Student: The target is an archaeal PadR N-terminal domain-containing transcription regulator.

Target sequence: MCDSGNGCHEPQRCRHHMIRTNPERGWTQFLFLRLIHEKPMHGYQIMEELNKRGYLQKDRLEAGSVYTILRRMEHHGLMTSEWEEVADGPDRRVYTVTPEGAQILKEGLEIMLKRKALLDDLASYYRQRFQSTTG

Starting nanobody: QVQLQESGGGLVQPGGSLRLSCAASGSISGNYIMGWYRQAPGKQREQVATILVDGETLYADSVKGRFTISRDNAKNTVYLQMNSLKPEDTAVYYCNAEPVGSPPDEYASWGQGTQVTVSS

Here is the predicted structure of the unmutated complex.
């Protein structure tokens, strides 16, 4: 586990550990891993998928931030990218998730399953105590 | 689409320095991730240095501490200062501009490349 009190001597390792154990602190990166793990994507496609699925409030994530986050994730080993080449020459960067990124995604999802159980309990309590009780 | 022109390449001895320049045909402030890539014969083009929209710089492990990317927005120019050069740095170096903006997404621009040769 990365030592949060001393800074991280291996920044990529700290990034990976944070997502693995507390995906909410790397929420945007966690969601990017989930989306791109399903299929390779360009930056604009990630913007469109986030909006379509309602995963994030769209006024909180600017286009420049998406591209910047992707480049940082690649730099830290969660993704790789290649330039898409076609016969008449569009030159766009396509991201794919690395095996390391996929493992981090899997571990983060396992944490989310535990969190869902806790949230279900709280929701049940709310319905019992604060919503209509007579049928 | 912005056009890019590299300059500053050449022949240098190991341990020497070079400064590459990449002149852009238009404004590069706020709308582009700028980068330097290199390609040695028989190898794939690899990322060397990147300067993000917010000014953060990212480097390949092989060049950290030796290379510095910088940007002069007033001159629409990106630089790569290359110190402590090694024979394995020999490659054609390409400047790249990747647009980051609201839809529709624009495609990246590449320069024609400039040769850097490091030999004893």

All structures and outcomes here are computed, and none is measured.

What do V100W, G101L and D105L do to the nanobody, numbering each chain sequentially?

Tutor: In CDR3, Val100 rests against target Gly64 and Tyr67, Gly101 grazes Ala63, and Asp105 contacts Tyr44 and hydrogen-bonds to Tyr67. Predicted binding is greatly reduced, with no reliable pose. The added bulk may crowd this helical surface, though no mutation can be singled out.

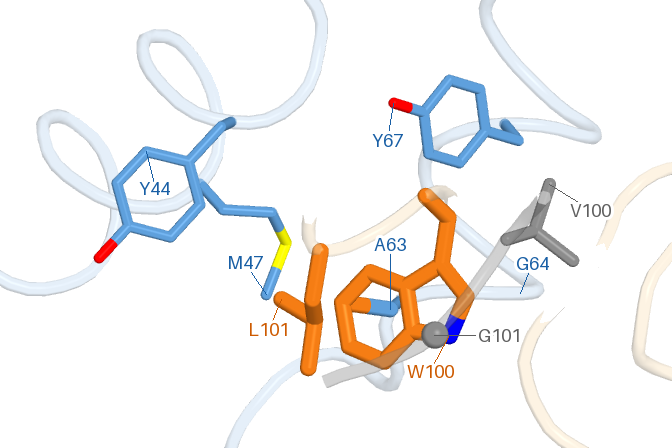
V100W and G101L near target Ala63, Gly64 and Tyr67, with old side chains gray, new ones orange and target residues blue. Each close-up shows one of several predicted models, with close polar atoms joined by dashes; the description keeps to bonds found in a majority of the models.

Student: What about V53P, E56D and P103K on the starting design?

Tutor: Val53 brushes target Thr68, Glu56 forms a salt bridge with Arg72, and Pro103 has no steady partner. The mutations are predicted to be neutral, so the start remains the running best. Asp56 keeps the bridge, suggesting either acid can serve, while Pro53 and Lys103 add no firm contact.

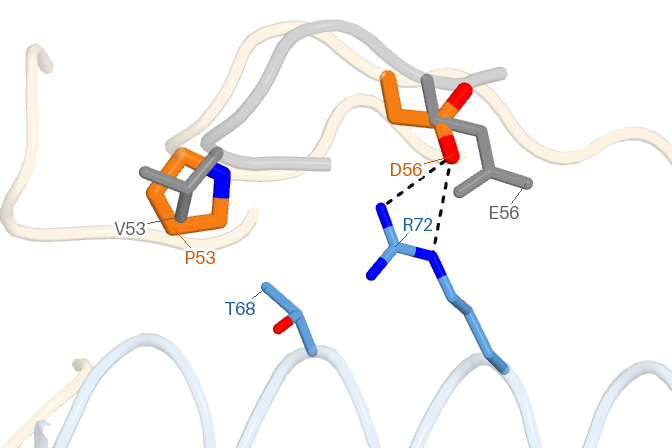
E56D and V53P with target Thr68 and Arg72.

Student: And E106Q with Y107W?

Tutor: Glu106 makes no steady contact, while Tyr107 lies against target Pro90, Asp91 and Arg92, hydrogen-bonding to the last. This design is a better predicted binder and becomes the running best. Trp107 keeps only Pro90 and Arg92, and Gln106 finds no partner, so the contacts don't explain the gain.

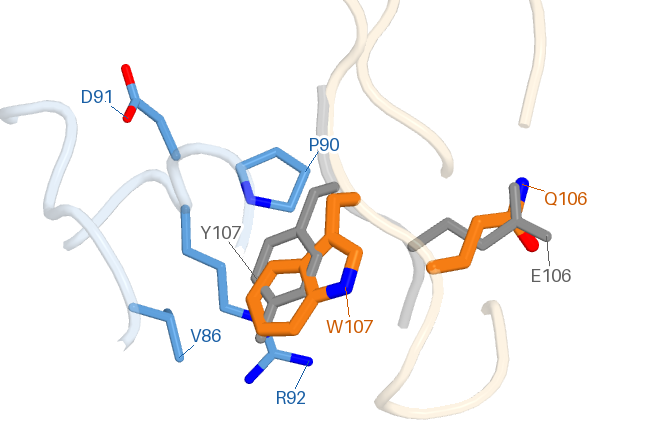
Y107W and E106Q with target Pro90, Asp91 and Arg92.

Student: Suppose we add E56L, E98K and G101V.

Tutor: Glu56 pairs with target Arg72, and Glu98 with both Arg71 and Arg93. Gly101 skims Met47, Ala63 and Tyr67. The design is a far poorer predicted binder and has no dependable placement. The likely cause is charge: two acids disappear from an arginine-rich surface, and a positive lysine takes the place of one.

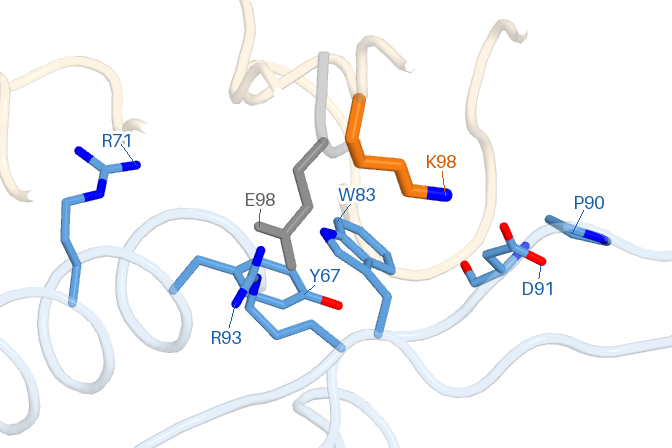
E98K with target Tyr67, Arg71 and Arg93.

Student: How do V53I, P103K and W107G compare with the running best?

Tutor: Val53 grazes target Thr68, Pro103 has no regular contact, and Trp107 leans on Pro90 and Arg92. The modelled interaction gets stronger, and all three are carried forward. The new contacts are faint: Ile53 with Gly64 and Thr68, Lys103 with Tyr44, and Gly107 with the Pro90 to Arg92 stretch. They don't account for the gain, but a ring at 107 appears dispensable.

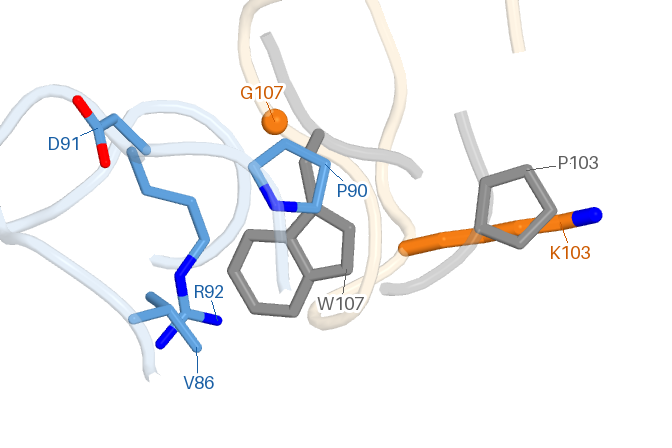
W107G and P103K with target Pro90, Asp91 and Arg92.

Student: What happens with V100F, K103M and P104Y?

Tutor: Val100 sits against target Ala63, Gly64 and Tyr67, and Lys103 brushes Tyr44. Pro104 contacts Tyr44 and makes a backbone hydrogen bond to Arg92. These mutations are predicted to diminish binding sharply. Phe100 keeps valine's partners and Tyr104 reaches more, including His42, but nanobody Gly101 loses its backbone hydrogen bond to Tyr67. Fitting the rings in may displace the loop.

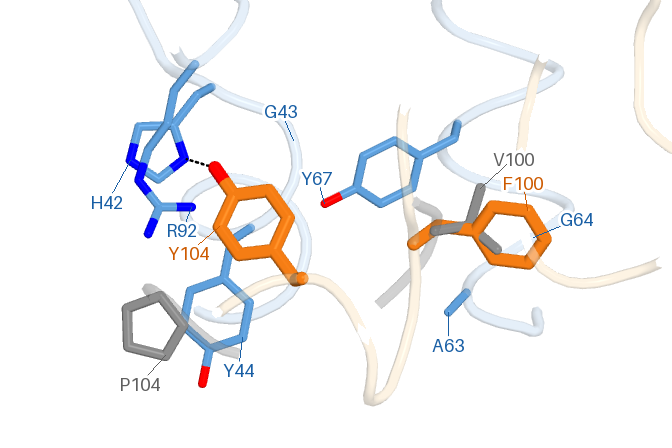
P104Y and V100F with target His42, Tyr44, Tyr67 and Arg92, the old binder laid onto the new pose.

Student: Take Y59A, V100P and S102N.

Tutor: Tyr59 only skims target His75, Val100 contacts Ala63, Gly64 and Tyr67, and Ser102 rests on Met47. Predicted binding is reduced. Pro100 and Asn102 touch their neighbours only lightly, and nanobody Trp110 loses its hydrogen bond to target Asp91. CDR3 probably sits less snugly.

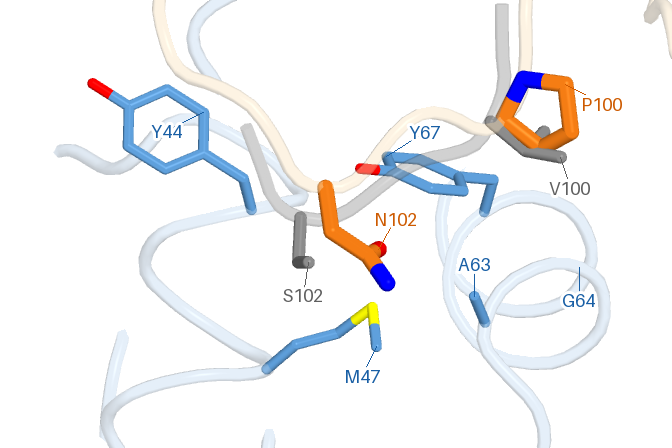
V100P and S102N with target Met47, Ala63, Gly64 and Tyr67.

Student: What of I33Y, L52D and E56S?

Tutor: Ile33 in CDR1 nestles against target Tyr67 and Arg71. In CDR2, Leu52 lies along Thr68, Arg71 and Arg72, and Glu56 bridges to Arg72. The set is predicted to be strongly deleterious, leaving the pose uncertain. Arginine has a nonpolar stem as well as a charged tip, so replacing leucine with an acid may sacrifice useful packing. The larger Tyr33 and the missing Glu56 could also contribute.

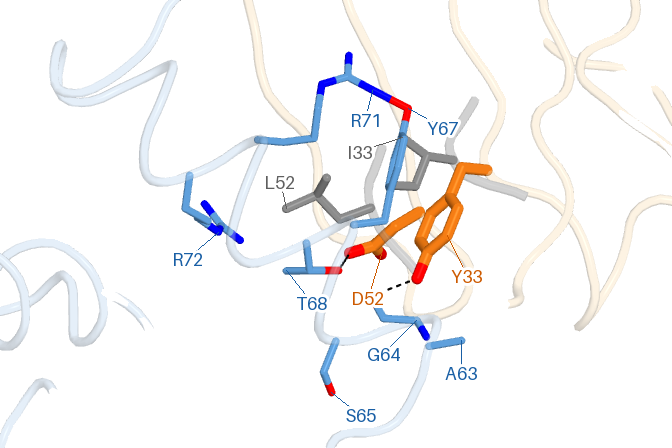
I33Y and L52D with target Tyr67, Thr68, Arg71 and Arg72.

Student: And P99E, V100T and G101V?

Tutor: Pro99 grazes target Tyr67, Val100 contacts Ala63, Gly64 and Tyr67, and the Gly101 backbone hydrogen-bonds to Tyr67. Predicted binding is improved, making this the running best. Glu99 still just grazes Tyr67, Thr100 rests on that ring alone, and Val101 preserves the backbone bond. Nanobody Gln106 now both hydrogen-bonds to Tyr67 and lies against it, and Ile53 contacts target Gly64. The loop may settle better around the tyrosine, though the credit can't be divided.

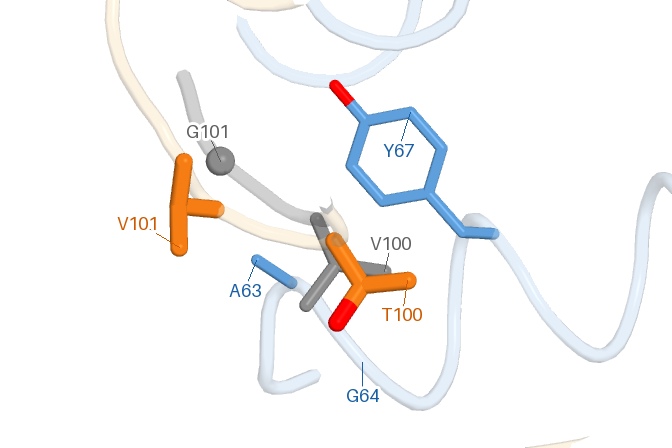
V100T and G101V with target Ala63, Gly64 and Tyr67.

Student: From there, what do T100I, D105E and A108P do?

Tutor: Thr100 contacts target Tyr67, and Asp105 brushes Pro90. Ala108 rests on Trp83 and shares a backbone-to-backbone hydrogen bond with Asp91. The modelled interaction gets much weaker. Ile100 adds Ala63 and Gly64 as partners, but Pro108 loses the backbone bond, and nanobody Asn96 leaves Trp83. Proline has no backbone NH to donate, which may make it a poor match for this strand.

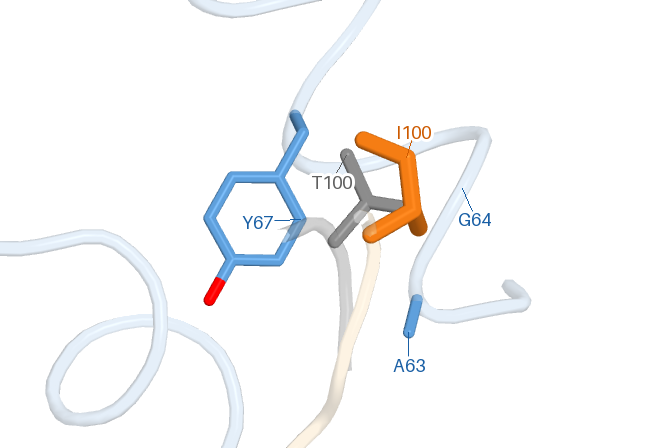
T100I with target Ala63, Gly64 and Tyr67.

Student: How about L58D, P104E and Q106I?

Tutor: Leu58 leans on target His75, Pro104 on Tyr44, and Gln106 on Tyr67, to which it also hydrogen-bonds. Predicted binding is severely reduced, and no trustworthy pose emerges. Two nonpolar partners of aromatic rings become charged, and isoleucine lacks glutamine's hydrogen-bonding amide. Any of these might be responsible.

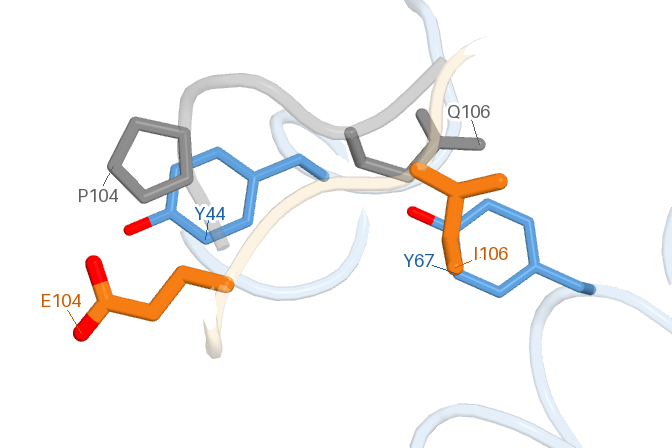
Q106I and P104E with target Tyr44 and Tyr67, the variant laid onto the earlier design's pose.

Student: What is the effect of T50I, L58Y and E98D?

Tutor: Thr50 hydrogen-bonds to target Arg71, Leu58 contacts His75, and Glu98 bridges Arg71 and Arg93. This is a much poorer predicted binder, without a well-defined pose. Ile50 has no hydroxyl for Arg71, and Asp98 keeps the charge but may be too short to serve both arginines. Tyr58 adds bulk too, so the cause is unresolved.

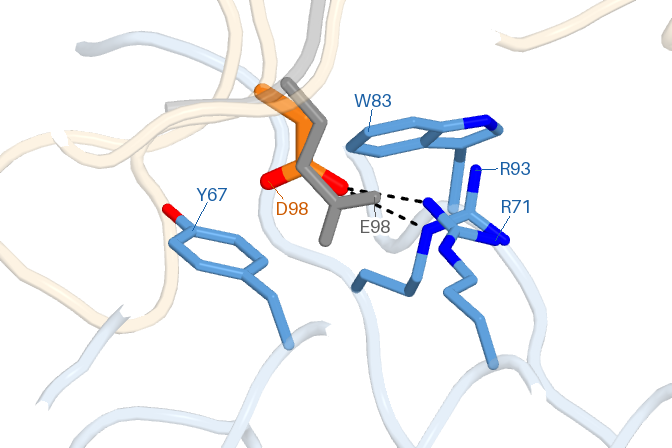
E98D with target Arg71 and Arg93.

Student: Consider I33T, V101T and D105G.

Tutor: Ile33 fits against target Tyr67 and Arg71, Val101 bonds to Tyr67 through its backbone, and Asp105 skims Pro90. The mutations are predicted to diminish binding greatly. Thr101 keeps its bond and Gly105 stays peripheral, but Thr33 merely grazes Arg71. Nanobody Gln47 also loses its hydrogen bonds to target Arg71 and Glu74. A smaller, polar residue at 33 probably leaves this patch underfilled.

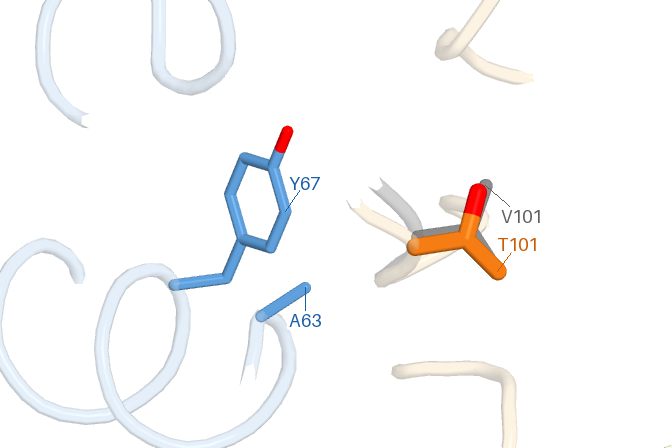
V101T with target Ala63 and Tyr67.

Student: And I33L with A108P?

Tutor: Ile33 contacts target Tyr67 and Arg71, while Ala108 has Trp83 and the backbone bond to Asp91. The pair is predicted to be highly deleterious. Leu33 retains only Tyr67. Pro108 touches Trp83 and Asp91 but lacks the backbone bond, and nanobody Trp110 loses its own bond to Asp91. The recurring loss casts suspicion on proline, though leucine's different branching may matter too.

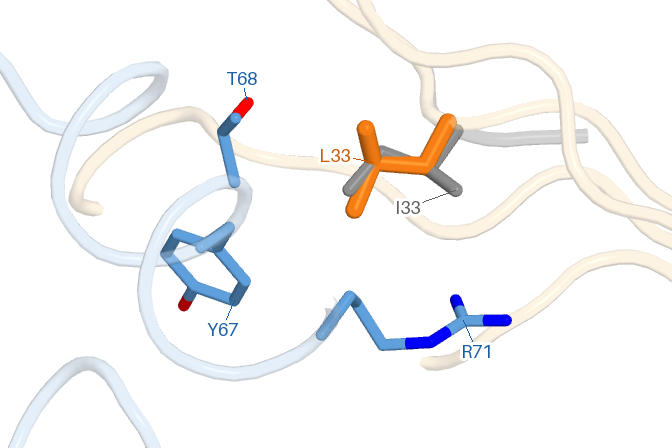
I33L with target Tyr67, Thr68 and Arg71.

Student: What follows from T100V, P104G and G107Y?

Tutor: Thr100 rests on target Tyr67 and Pro104 on Tyr44, while Gly107 brushes Pro90 and Asp91. The modelled interaction gets weaker. Val100 regains Ala63 and Gly64, Tyr107 contacts Pro90, and Gly104 trades Tyr44 for a backbone bond to Tyr67. Nanobody Val101 loses its bond to that tyrosine and Ser102 leaves target Met47, suggesting a less favorable loop arrangement.

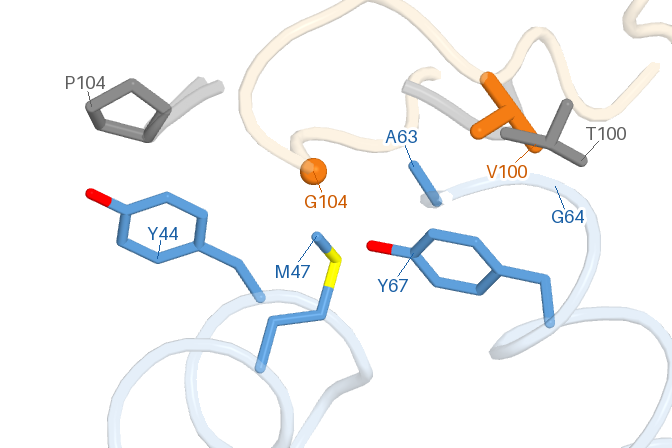
T100V and P104G with target Tyr44, Met47 and Tyr67.

Student: What about T100P, V101G and A108G?

Tutor: Thr100 and the Val101 backbone engage target Tyr67, and Ala108 engages Trp83 and Asp91. The design is a poorer predicted binder. Both glycines keep their backbone bonds, and Pro100 contacts Ala63, Gly64 and Tyr67. However, Gly108 loses Trp83, and nanobody Gln106 loses its hydrogen bond to Tyr67. The missing methyl at 108 and a floppier loop are plausible causes.

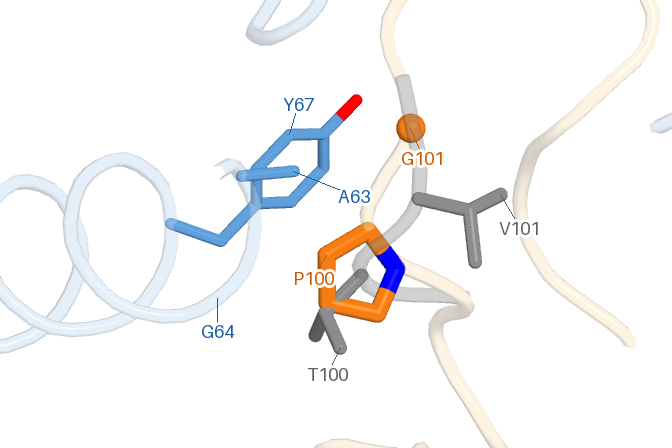
T100P and V101G with target Ala63, Gly64 and Tyr67.

Student: How do N96P and E99D fare?

Tutor: Asn96, at the base of CDR3, lies against target Trp83, and Glu99 grazes Tyr67. Predicted binding is greatly reduced. Neither new residue holds a steady contact, and nanobody Val101 loses its backbone bond to Tyr67. Proline may distort the strand leading into the loop.

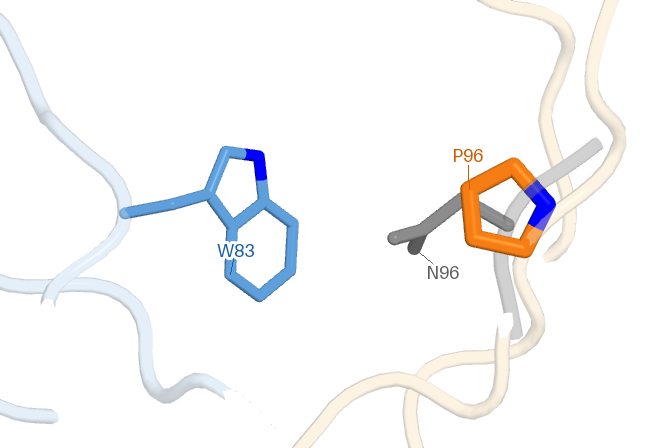
N96P with target Trp83.

Student: And E99H with A108Y?

Tutor: Glu99 brushes target Tyr67, and Ala108 rests on Trp83 while pairing with the Asp91 backbone. The modelled interaction gets far weaker. His99 has no steady partner. Tyr108 contacts both target residues and hydrogen-bonds to Asp91, but the backbone pairing is gone, as are nanobody Asn96's contact with Trp83 and Trp110's bond to Asp91. The ring may be too large for this spot.

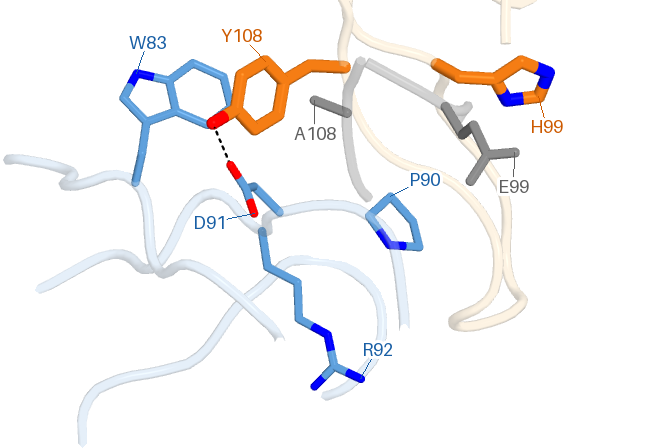
A108Y and E99H with target Trp83, Pro90 and Asp91.

Student: Which design is best overall?

Tutor: The one carrying V53I, P99E, V100T, G101V, P103K, E106Q and Y107G. It is a far better predicted binder than the start, with a confidently modelled interface.

Final nanobody: QVQLQESGGGLVQPGGSLRLSCAASGSISGNYIMGWYRQAPGKQREQVATILIDGETLYADSVKGRFTISRDNAKNTVYLQMNSLKPEDTAVYYCNAEETVSKPDQGASWGQGTQVTVSS

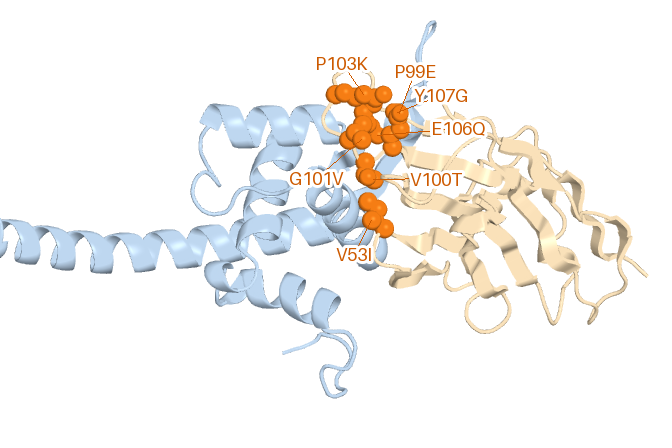
The final complex, target pale blue and nanobody pale orange, with side chains that differ from the start as orange spheres.

Student: What does this target want from a binder?

Tutor: Since the mutations came in groups, single-position preferences are inferences. The predictions favor acids and hydrogen-bonding groups facing the target's arginines: Glu98 between Arg71 and Arg93, Asp54 and an acid at 56 for Arg72, Gln47 and Thr50 for Arg71, and Tyr37 for Arg93. Nonpolar Ile33, Leu52 and Leu58 cover the helix from target Tyr67 to His75.

Around target Tyr67, they favor a compact Thr100, a backbone bond from 101 and the amide of Gln106, with Ser102 against Met47 and Pro104 against Tyr44. At target Trp83 and Asp91, they favor Asn96, Trp110 and a small Ala108 that preserves the backbone pairing. Position 107 needs no side chain.

They disfavor bulky residues at 100, proline at 96 or 108, a ring at 108, reshaping Ile33, acids in place of the leucines, and reversing or shortening Glu98. Extra contacts are not enough when established hydrogen bonds are lost.